# Editing a minibinder against a HicB family antitoxin

The target is a type II toxin-antitoxin system HicB family antitoxin from Rhodospirillales.

Target sequence: MMEYKGYKAQIDFDNDAGVFVGEVINTHDGITFTGRSVDELRESFRRAVDDYLDLSCDMGGDGEQPFSGRLSIRINPILHRAIADCAAREGKSLSAWIADCLGRAAGVAKVKAS

Starting binder sequence: MRRLLKKLAFYSDQLYGMLEAMAYIERVREEPEESRAYRRLKRKAASLERKIAETRREMREVERRN

The two are predicted to dock like this:
Amino acid sequence: MMEYKGYKAQIDFDNDAGVFVGEVINTHDGITFTGRSVDELRESFRRAVDDYLDLSCDMGGDGEQPFSGRLSIRINPILHRAIADCAAREGKSLSAWIADCLGRAAGVAKVKAS
Amino acid sequence: MRRLLKKLAFYSDQLYGMLEAMAYIERVREEPEESRAYRRLKRKAASLERKIAETRREMREVERRN
Repeated sequence: MMEYKGYKAQIDFDNDAGVFVGEVINTHDGITFTGRSVDELRESFRRAVDDYLDLSCDMGGDGEQPFSGRLSIRINPILHRAIADCAAREGKSLSAWIADCLGRAAGVAKVKAS
Repeated sequence: MRRLLKKLAFYSDQLYGMLEAMAYIERVREEPEESRAYRRLKRKAASLERKIAETRREMREVERRN
């Protein structure tokens, strides 16, 4: 997996076409880039990320961010208390409990506990 | 206006890269539509074209407000 300035890209090689296709996976809308060699692919990746960061900076820093894993939500206070109680009963932080629940709802395999 | 120009350039550069890759596949393959990469690039190019059109509409609105 390619990484640059905190962005991660998944790379596929299409053997039939002889082309690398990359996609940045930690942005909301995904950024796609291509290359016919590893060097060309890496240059395309770096340029795409740099251009995206420049655009995001002009949007006051609140533009589309990579999928950093940070999330802000607003929920009903009664629900907030209920999920905090659930997390405590399981011996988990509230964040860990929420992440587990969202992972199950989204069909994502649980990340190995450290 | 400055942000819209950068946004337009960002989408346009991506579209150009995808069109170039598609053109390459068209030169090397007898039936490009059989390539998964080609079909994926084609779908992404169509999406980018829509975003470019939307951005241009926004730019016209800013100029009208000027």

All structures and effects on binding described here are computed, and none has been tested experimentally.

## Candidate 1: Lys51Leu

Lys51Leu is predicted neither to help nor to hurt binding. Lys51, in the binder's second helix, forms a salt bridge with target Asp29, whereas leucine finds no lasting partner. The bridge seems dispensable. The starting design remains the reference, the best design so far.

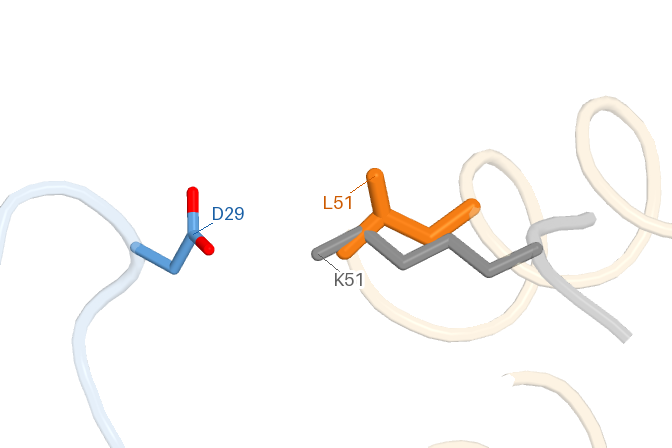
Lys51Leu near target Asp29, with the old side chain gray, the new one orange and the target blue. Only one of the repeated predictions is pictured each time, with dashes for its possible hydrogen bonds; the discussion ignores those that don't recur across predictions.

## Candidate 2: Lys6Ser

Carrying Lys6Ser, the modeled complex appears as stable as the reference. Lys6, in the binder's first helix, forms salt bridges with target Asp54 and Asp58. Serine gives up both but still touches Asp58 and hydrogen-bonds to it, which may compensate. Lys6 stays.

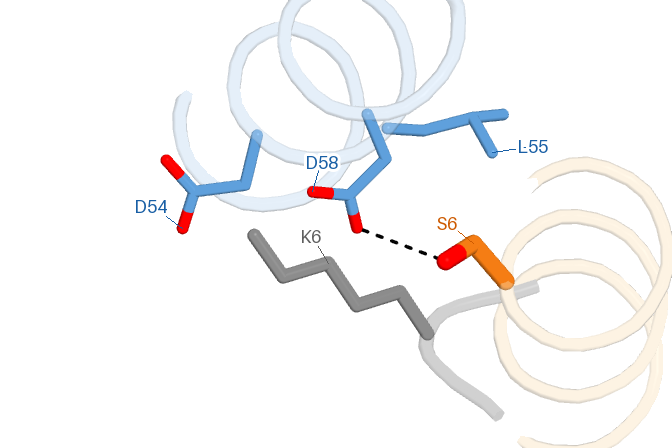
Lys6Ser beside target Asp54, Leu55 and Asp58.

## Candidate 3: Lys44Leu

For Lys44Leu, the predicted outcome is a large gain of affinity. This second-helix position trades a salt bridge with target Glu23 for packing against Glu23 and Thr32, both in strands. Even polar residues offer carbon surfaces, and leucine probably covers these without the cost of burying a charge.

Elsewhere, binder Gln14 gains a hydrogen bond to target Thr32, while binder Met18 and Ile25 reach target Thr34 and Asp14, respectively. Binder Asp13 no longer lies near the like charge of target Asp51, though binder Phe10 and Arg29 lose some packing. This candidate becomes the reference.

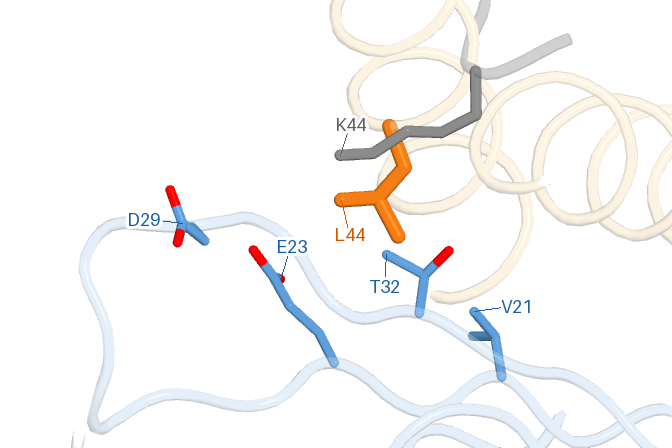
Lys44Leu among target Val21, Glu23, Asp29 and Thr32.

## Candidate 4: Leu44Asp

Leu44Asp is predicted to hurt binding. Aspartate hydrogen-bonds to target Thr32, but it gives up leucine's packing and sets a negative charge beside target Glu23. Binder Gln14 also loses its hydrogen bond to that threonine, and binder Met18 leaves target Phe33 and Thr34. Lost packing and repulsion plausibly both contribute. Leu44 stays.

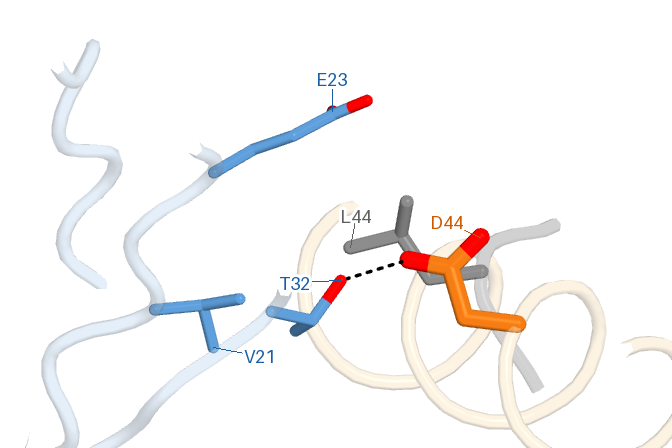
Leu44Asp facing target Val21, Glu23 and Thr32.

## Candidate 5: Tyr24Leu

With Tyr24Leu, the modeled complex appears more stable than the reference. In the first helix, tyrosine rests against target Val19 and Arg36 and hydrogen-bonds to the latter. Leucine keeps only the packing on that arginine. However, binder Ile25 now meets target Val19 and binder Ala37 meets target Asp14, while binder Met18 leaves target Thr34. Removing the rigid ring may let neighboring residues settle. The edit is carried forward.

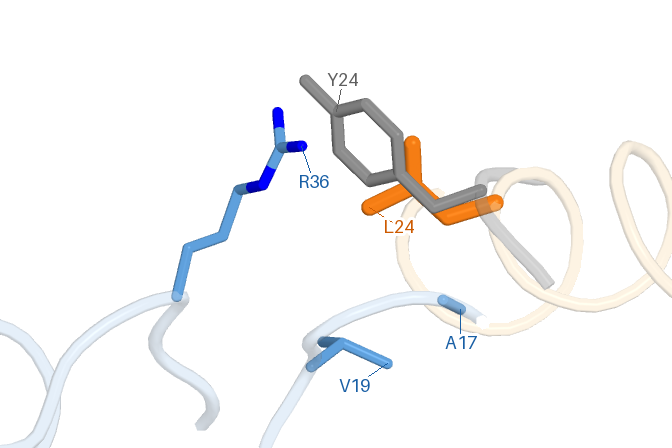
Tyr24Leu near target Ala17, Val19 and Arg36.

## Candidate 6: Arg40Lys

For Arg40Lys, the prediction is essentially unchanged affinity. From the second helix, either side chain lies against target Asp12 and Val21 and forms a salt bridge with Asp12. Lysine lacks arginine's further bridge to target Glu23, apparently at little cost. Arg40 stays.

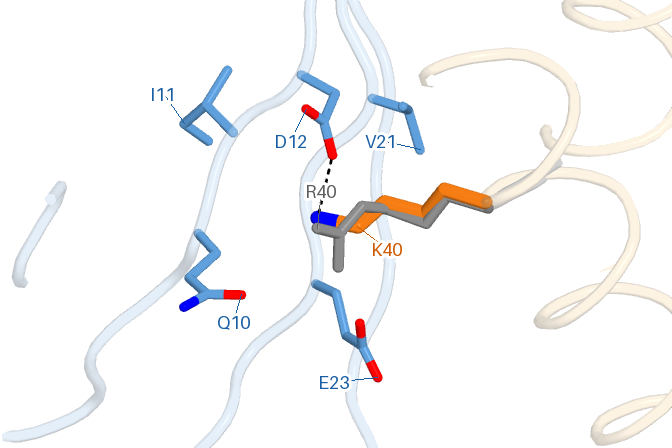
Arg40Lys with target Gln10, Ile11, Asp12, Val21 and Glu23.

## Candidate 7: Glu31Arg

Glu31Arg is expected to leave binding about the same. Neither residue at this binder loop position holds a contact with the target, which probably explains why reversing the charge matters so little. The edit is not kept.

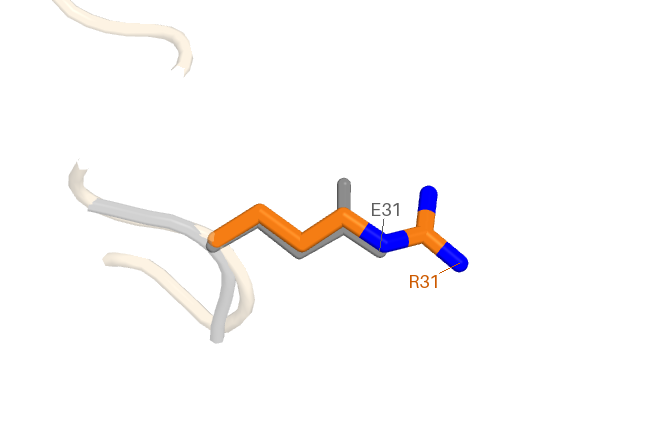
Glu31Arg, with no target residue close enough to be drawn.

## Candidate 8: Arg29Gln

Carrying Arg29Gln, the modeled complex appears less stable than the reference. Arg29 reaches from the binder's loop to form salt bridges with target Asp14 and Asp16, also resting against the latter. Neutral glutamine manages only a hydrogen bond to Asp14, suggesting that this acidic patch prefers a positive partner. Arg29 stays.

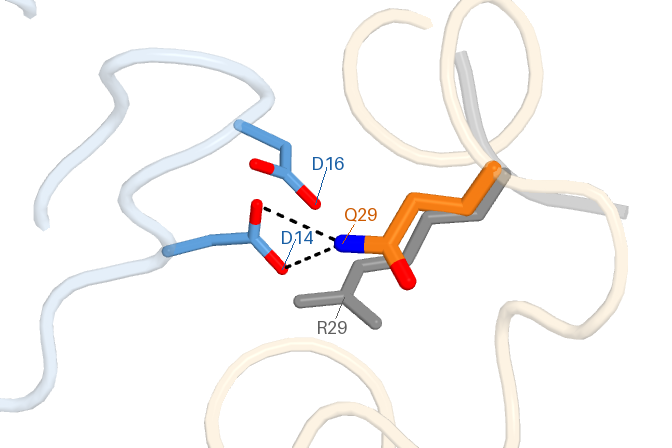
Arg29Gln beside target Asp14 and Asp16.

## Candidate 9: Leu24Ile

The predicted outcome of Leu24Ile is no real change in affinity. Isoleucine still touches target Arg36 and adds target Val19, but binder Ile25 loses its own contact with that valine. Binder Met18 regains target Thr34. The packing seems merely redistributed, and Leu24 stays.

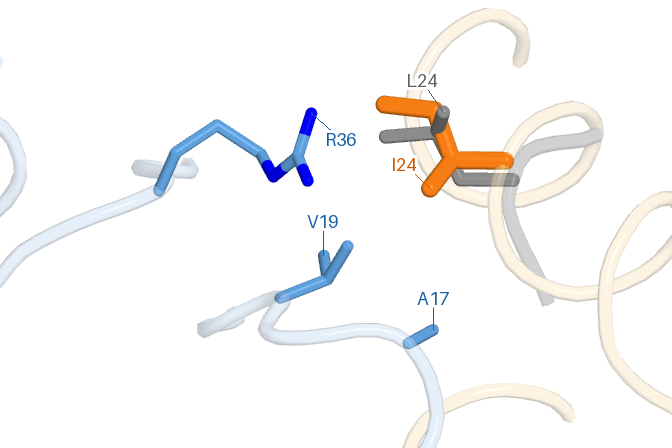
Leu24Ile near target Ala17, Val19 and Arg36.

## Candidate 10: Met18Glu

Met18Glu is computed to weaken binding. Methionine extends from the first helix across target strand residues Val21, Thr32 and Phe33. Glutamate touches only Thr32, to which it hydrogen-bonds, and binder Arg40 also loses target Val21. A carboxylate is probably a poor match for this largely nonpolar patch. Met18 stays.

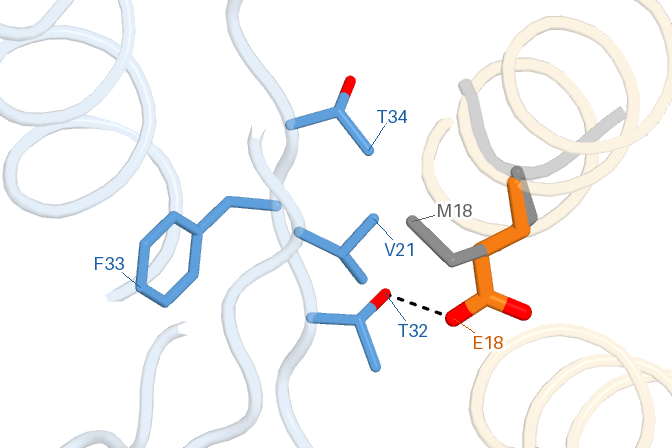
Met18Glu against target Val21, Thr32, Phe33 and Thr34.

## Candidate 11: Ala37His

With Ala37His, the modeled complex appears far less stable than the reference. Ala37, in the second helix, sits against target Asp14. Histidine keeps that contact and adds hydrogen bonds to target Asp12 and Asp14. Yet binder Ile25, Arg36 and Arg40 lose their packing on target Val19, Asp12 and Val21, respectively. The larger side chain probably wedges the surfaces apart. Ala37 stays.

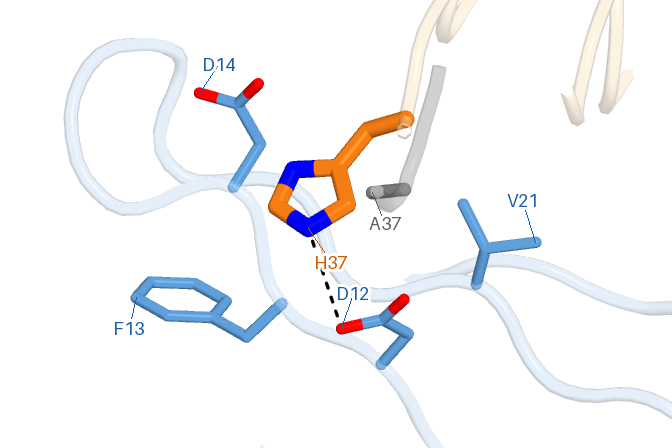
Ala37His among target Asp12, Phe13, Asp14 and Val21.

## Candidate 12: Arg3Gln

For Arg3Gln, predicted affinity is about unchanged. Early in the first helix, arginine lies against target Asp58 and Met59. Glutamine keeps the Met59 contact and hydrogen-bonds to the backbone of Asp58, seemingly an even exchange. Arg3 stays.

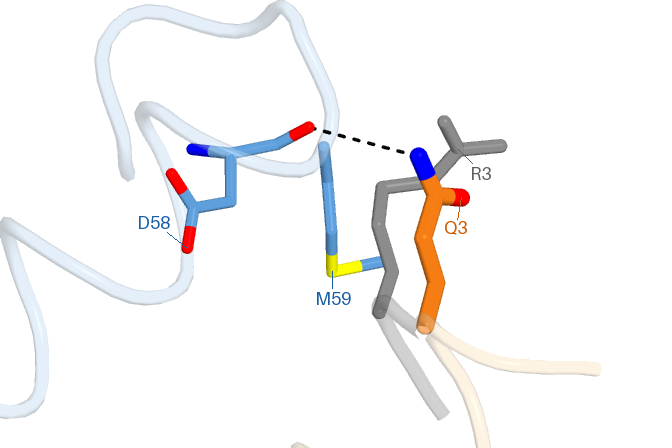
Arg3Gln beside target Asp58 and Met59.

## Candidate 13: Ser47Met

Ser47Met is predicted to help binding. Serine, in the second helix, has no lasting target contact, whereas the longer methionine reaches Gly30 in a target loop. Glycine leaves its backbone accessible, and a flexible nonpolar side chain may cover it well. Binder Arg40 also gains a hydrogen bond to target Gln10, while binder Lys51 loses one to the backbone of target Asp29. This candidate becomes the reference.

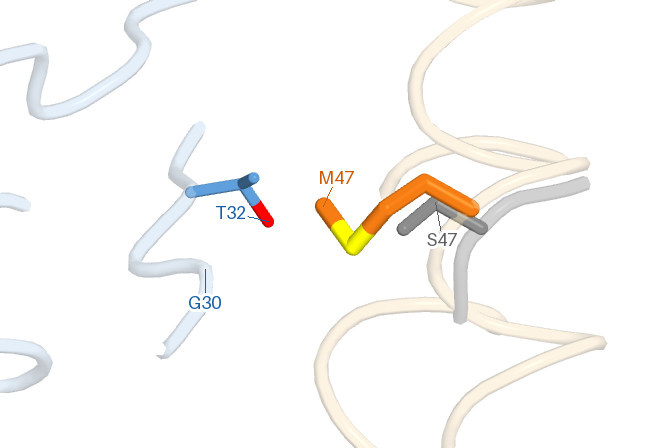
Ser47Met near target Gly30 and Thr32.

## Candidate 14: Ser35Thr

Carrying Ser35Thr, the modeled complex appears less stable than the reference. Ser35, in the binder's loop, hydrogen-bonds to target Asp14. Threonine also has a hydroxyl but only grazes that aspartate, and binder Ala37 loses its packing on target Asp12 and Asp14. The added methyl group may disturb a close fit. Ser35 stays.

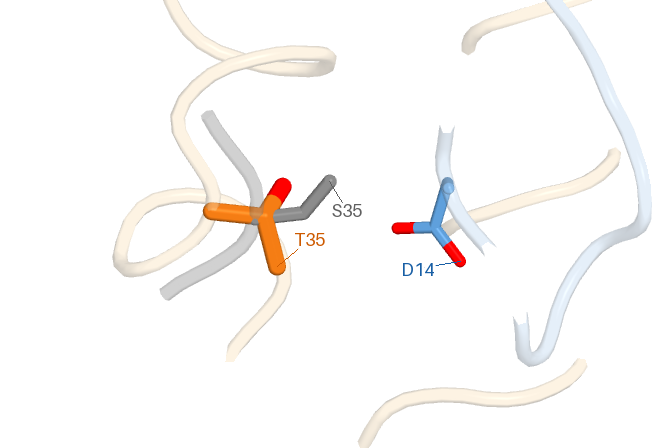
Ser35Thr beside target Asp14.

## Candidate 15: Leu41Ile

The prediction for Leu41Ile is no appreciable change in affinity. Both isomers reach target Val21 from the second helix, although binder Arg40 loses its contact with that valine after the edit. Either nonpolar shape seems adequate, and Leu41 stays.

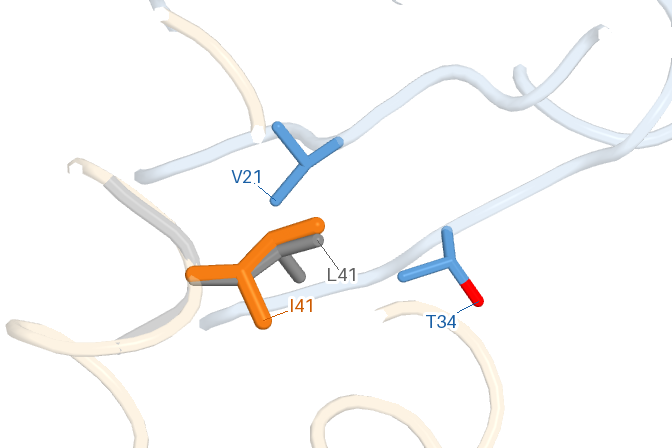
Leu41Ile near target Val21 and Thr34.

## Candidate 16: Leu44Asn

Leu44Asn is predicted to hurt binding severely. Asparagine still touches target Thr32 but no longer Glu23. Binder Gln14, Met18 and Ala37 lose packing on target Thr32, Val21 and Asp12, respectively, although binder Lys51 gains a salt bridge with target Asp29. Since neutral asparagine fares poorly, as lysine and aspartate do, the position probably needs nonpolar packing more than simple absence of charge. Leu44 stays.

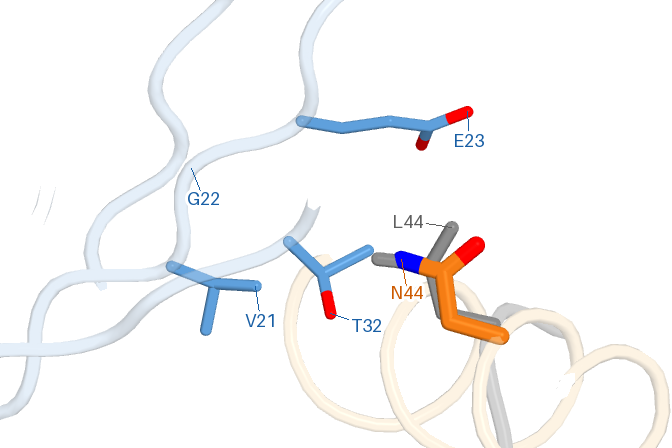
Leu44Asn facing target Val21, Gly22, Glu23 and Thr32.

## Candidate 17: Leu24Arg

With Leu24Arg, the modeled complex appears as stable as the reference. Arginine preserves the packing on target Arg36 despite bringing like charges together. Leucine, isoleucine and arginine all serve here, so the earlier gain may owe more to removing tyrosine than to any special fit of leucine. Leu24 stays.

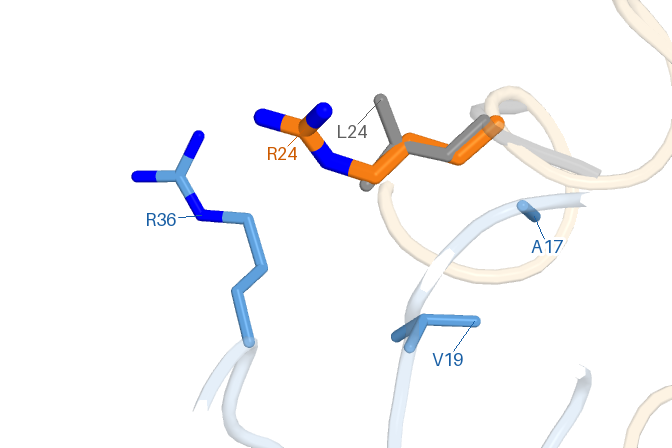
Leu24Arg near target Ala17, Val19 and Arg36.

## Candidate 18: Ala37Leu

For Ala37Leu, the predicted outcome is a large loss of affinity. Leucine keeps alanine's contacts with target Asp12 and Asp14 and adds Val21. However, binder Gln14, Met18 and Ile25 lose packing on target Thr32, Phe33 and Val19, respectively, and binder Asp13 approaches the like charge of target Asp51. As with histidine, extra bulk seems to win local contacts at the expense of the wider interface. Ala37 stays.

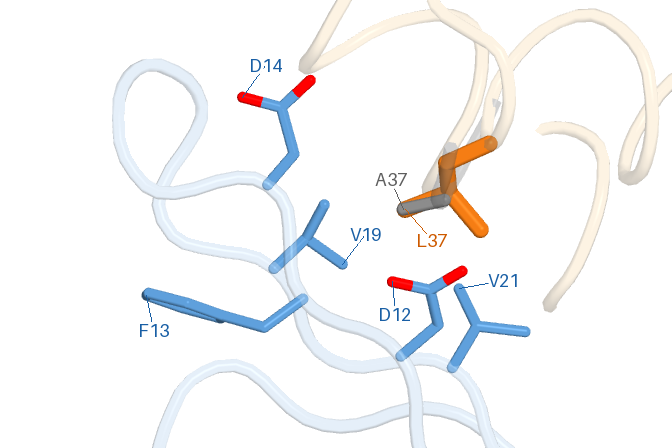
Ala37Leu among target Asp12, Phe13, Asp14, Val19 and Val21.

## The final design and what the target favors

The best design carries Tyr24Leu/Lys44Leu/Ser47Met and is predicted to bind far better than the starting design.

Final binder sequence: MRRLLKKLAFYSDQLYGMLEAMALIERVREEPEESRAYRRLKRLAAMLERKIAETRREMREVERRN

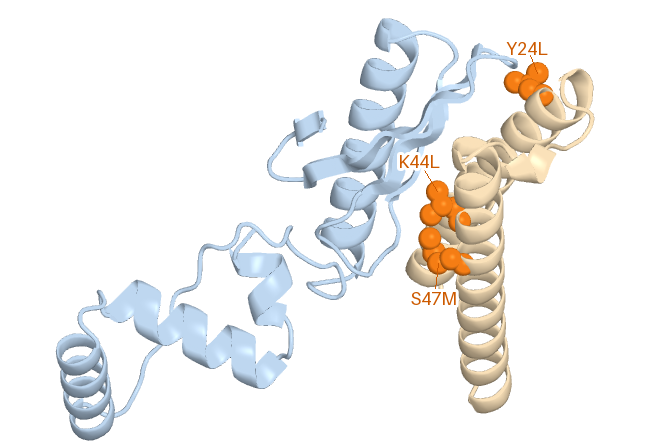
The final complex, with the target pale blue, the binder pale orange and the side chains changed by Tyr24Leu/Lys44Leu/Ser47Met as orange spheres.

The predictions favor nonpolar binder side chains over the target's strands and an adjoining loop: Leu44 on target Glu23 and Thr32, Met18 on target Val21, Thr32 and Phe33, and Met47 on target Gly30. Around the acidic target residues Asp12, Asp14 and Asp16, they favor a binder with a positive Arg29, a compact hydrogen-bonding Ser35 and a small Ala37. Binder Phe10 and Gln14 also sit in the modeled interface, on a target helix and strand respectively, but no candidate tests them.

Binder position 24 accepts leucine, isoleucine or arginine, and positions 3, 6, 31, 40, 41 and 51 tolerate the edits tried, even where a salt bridge is lost. The predictions argue against charged or polar residues at binder position 44, glutamate at 18, tyrosine at 24, glutamine at 29, and added bulk at 35 or especially 37.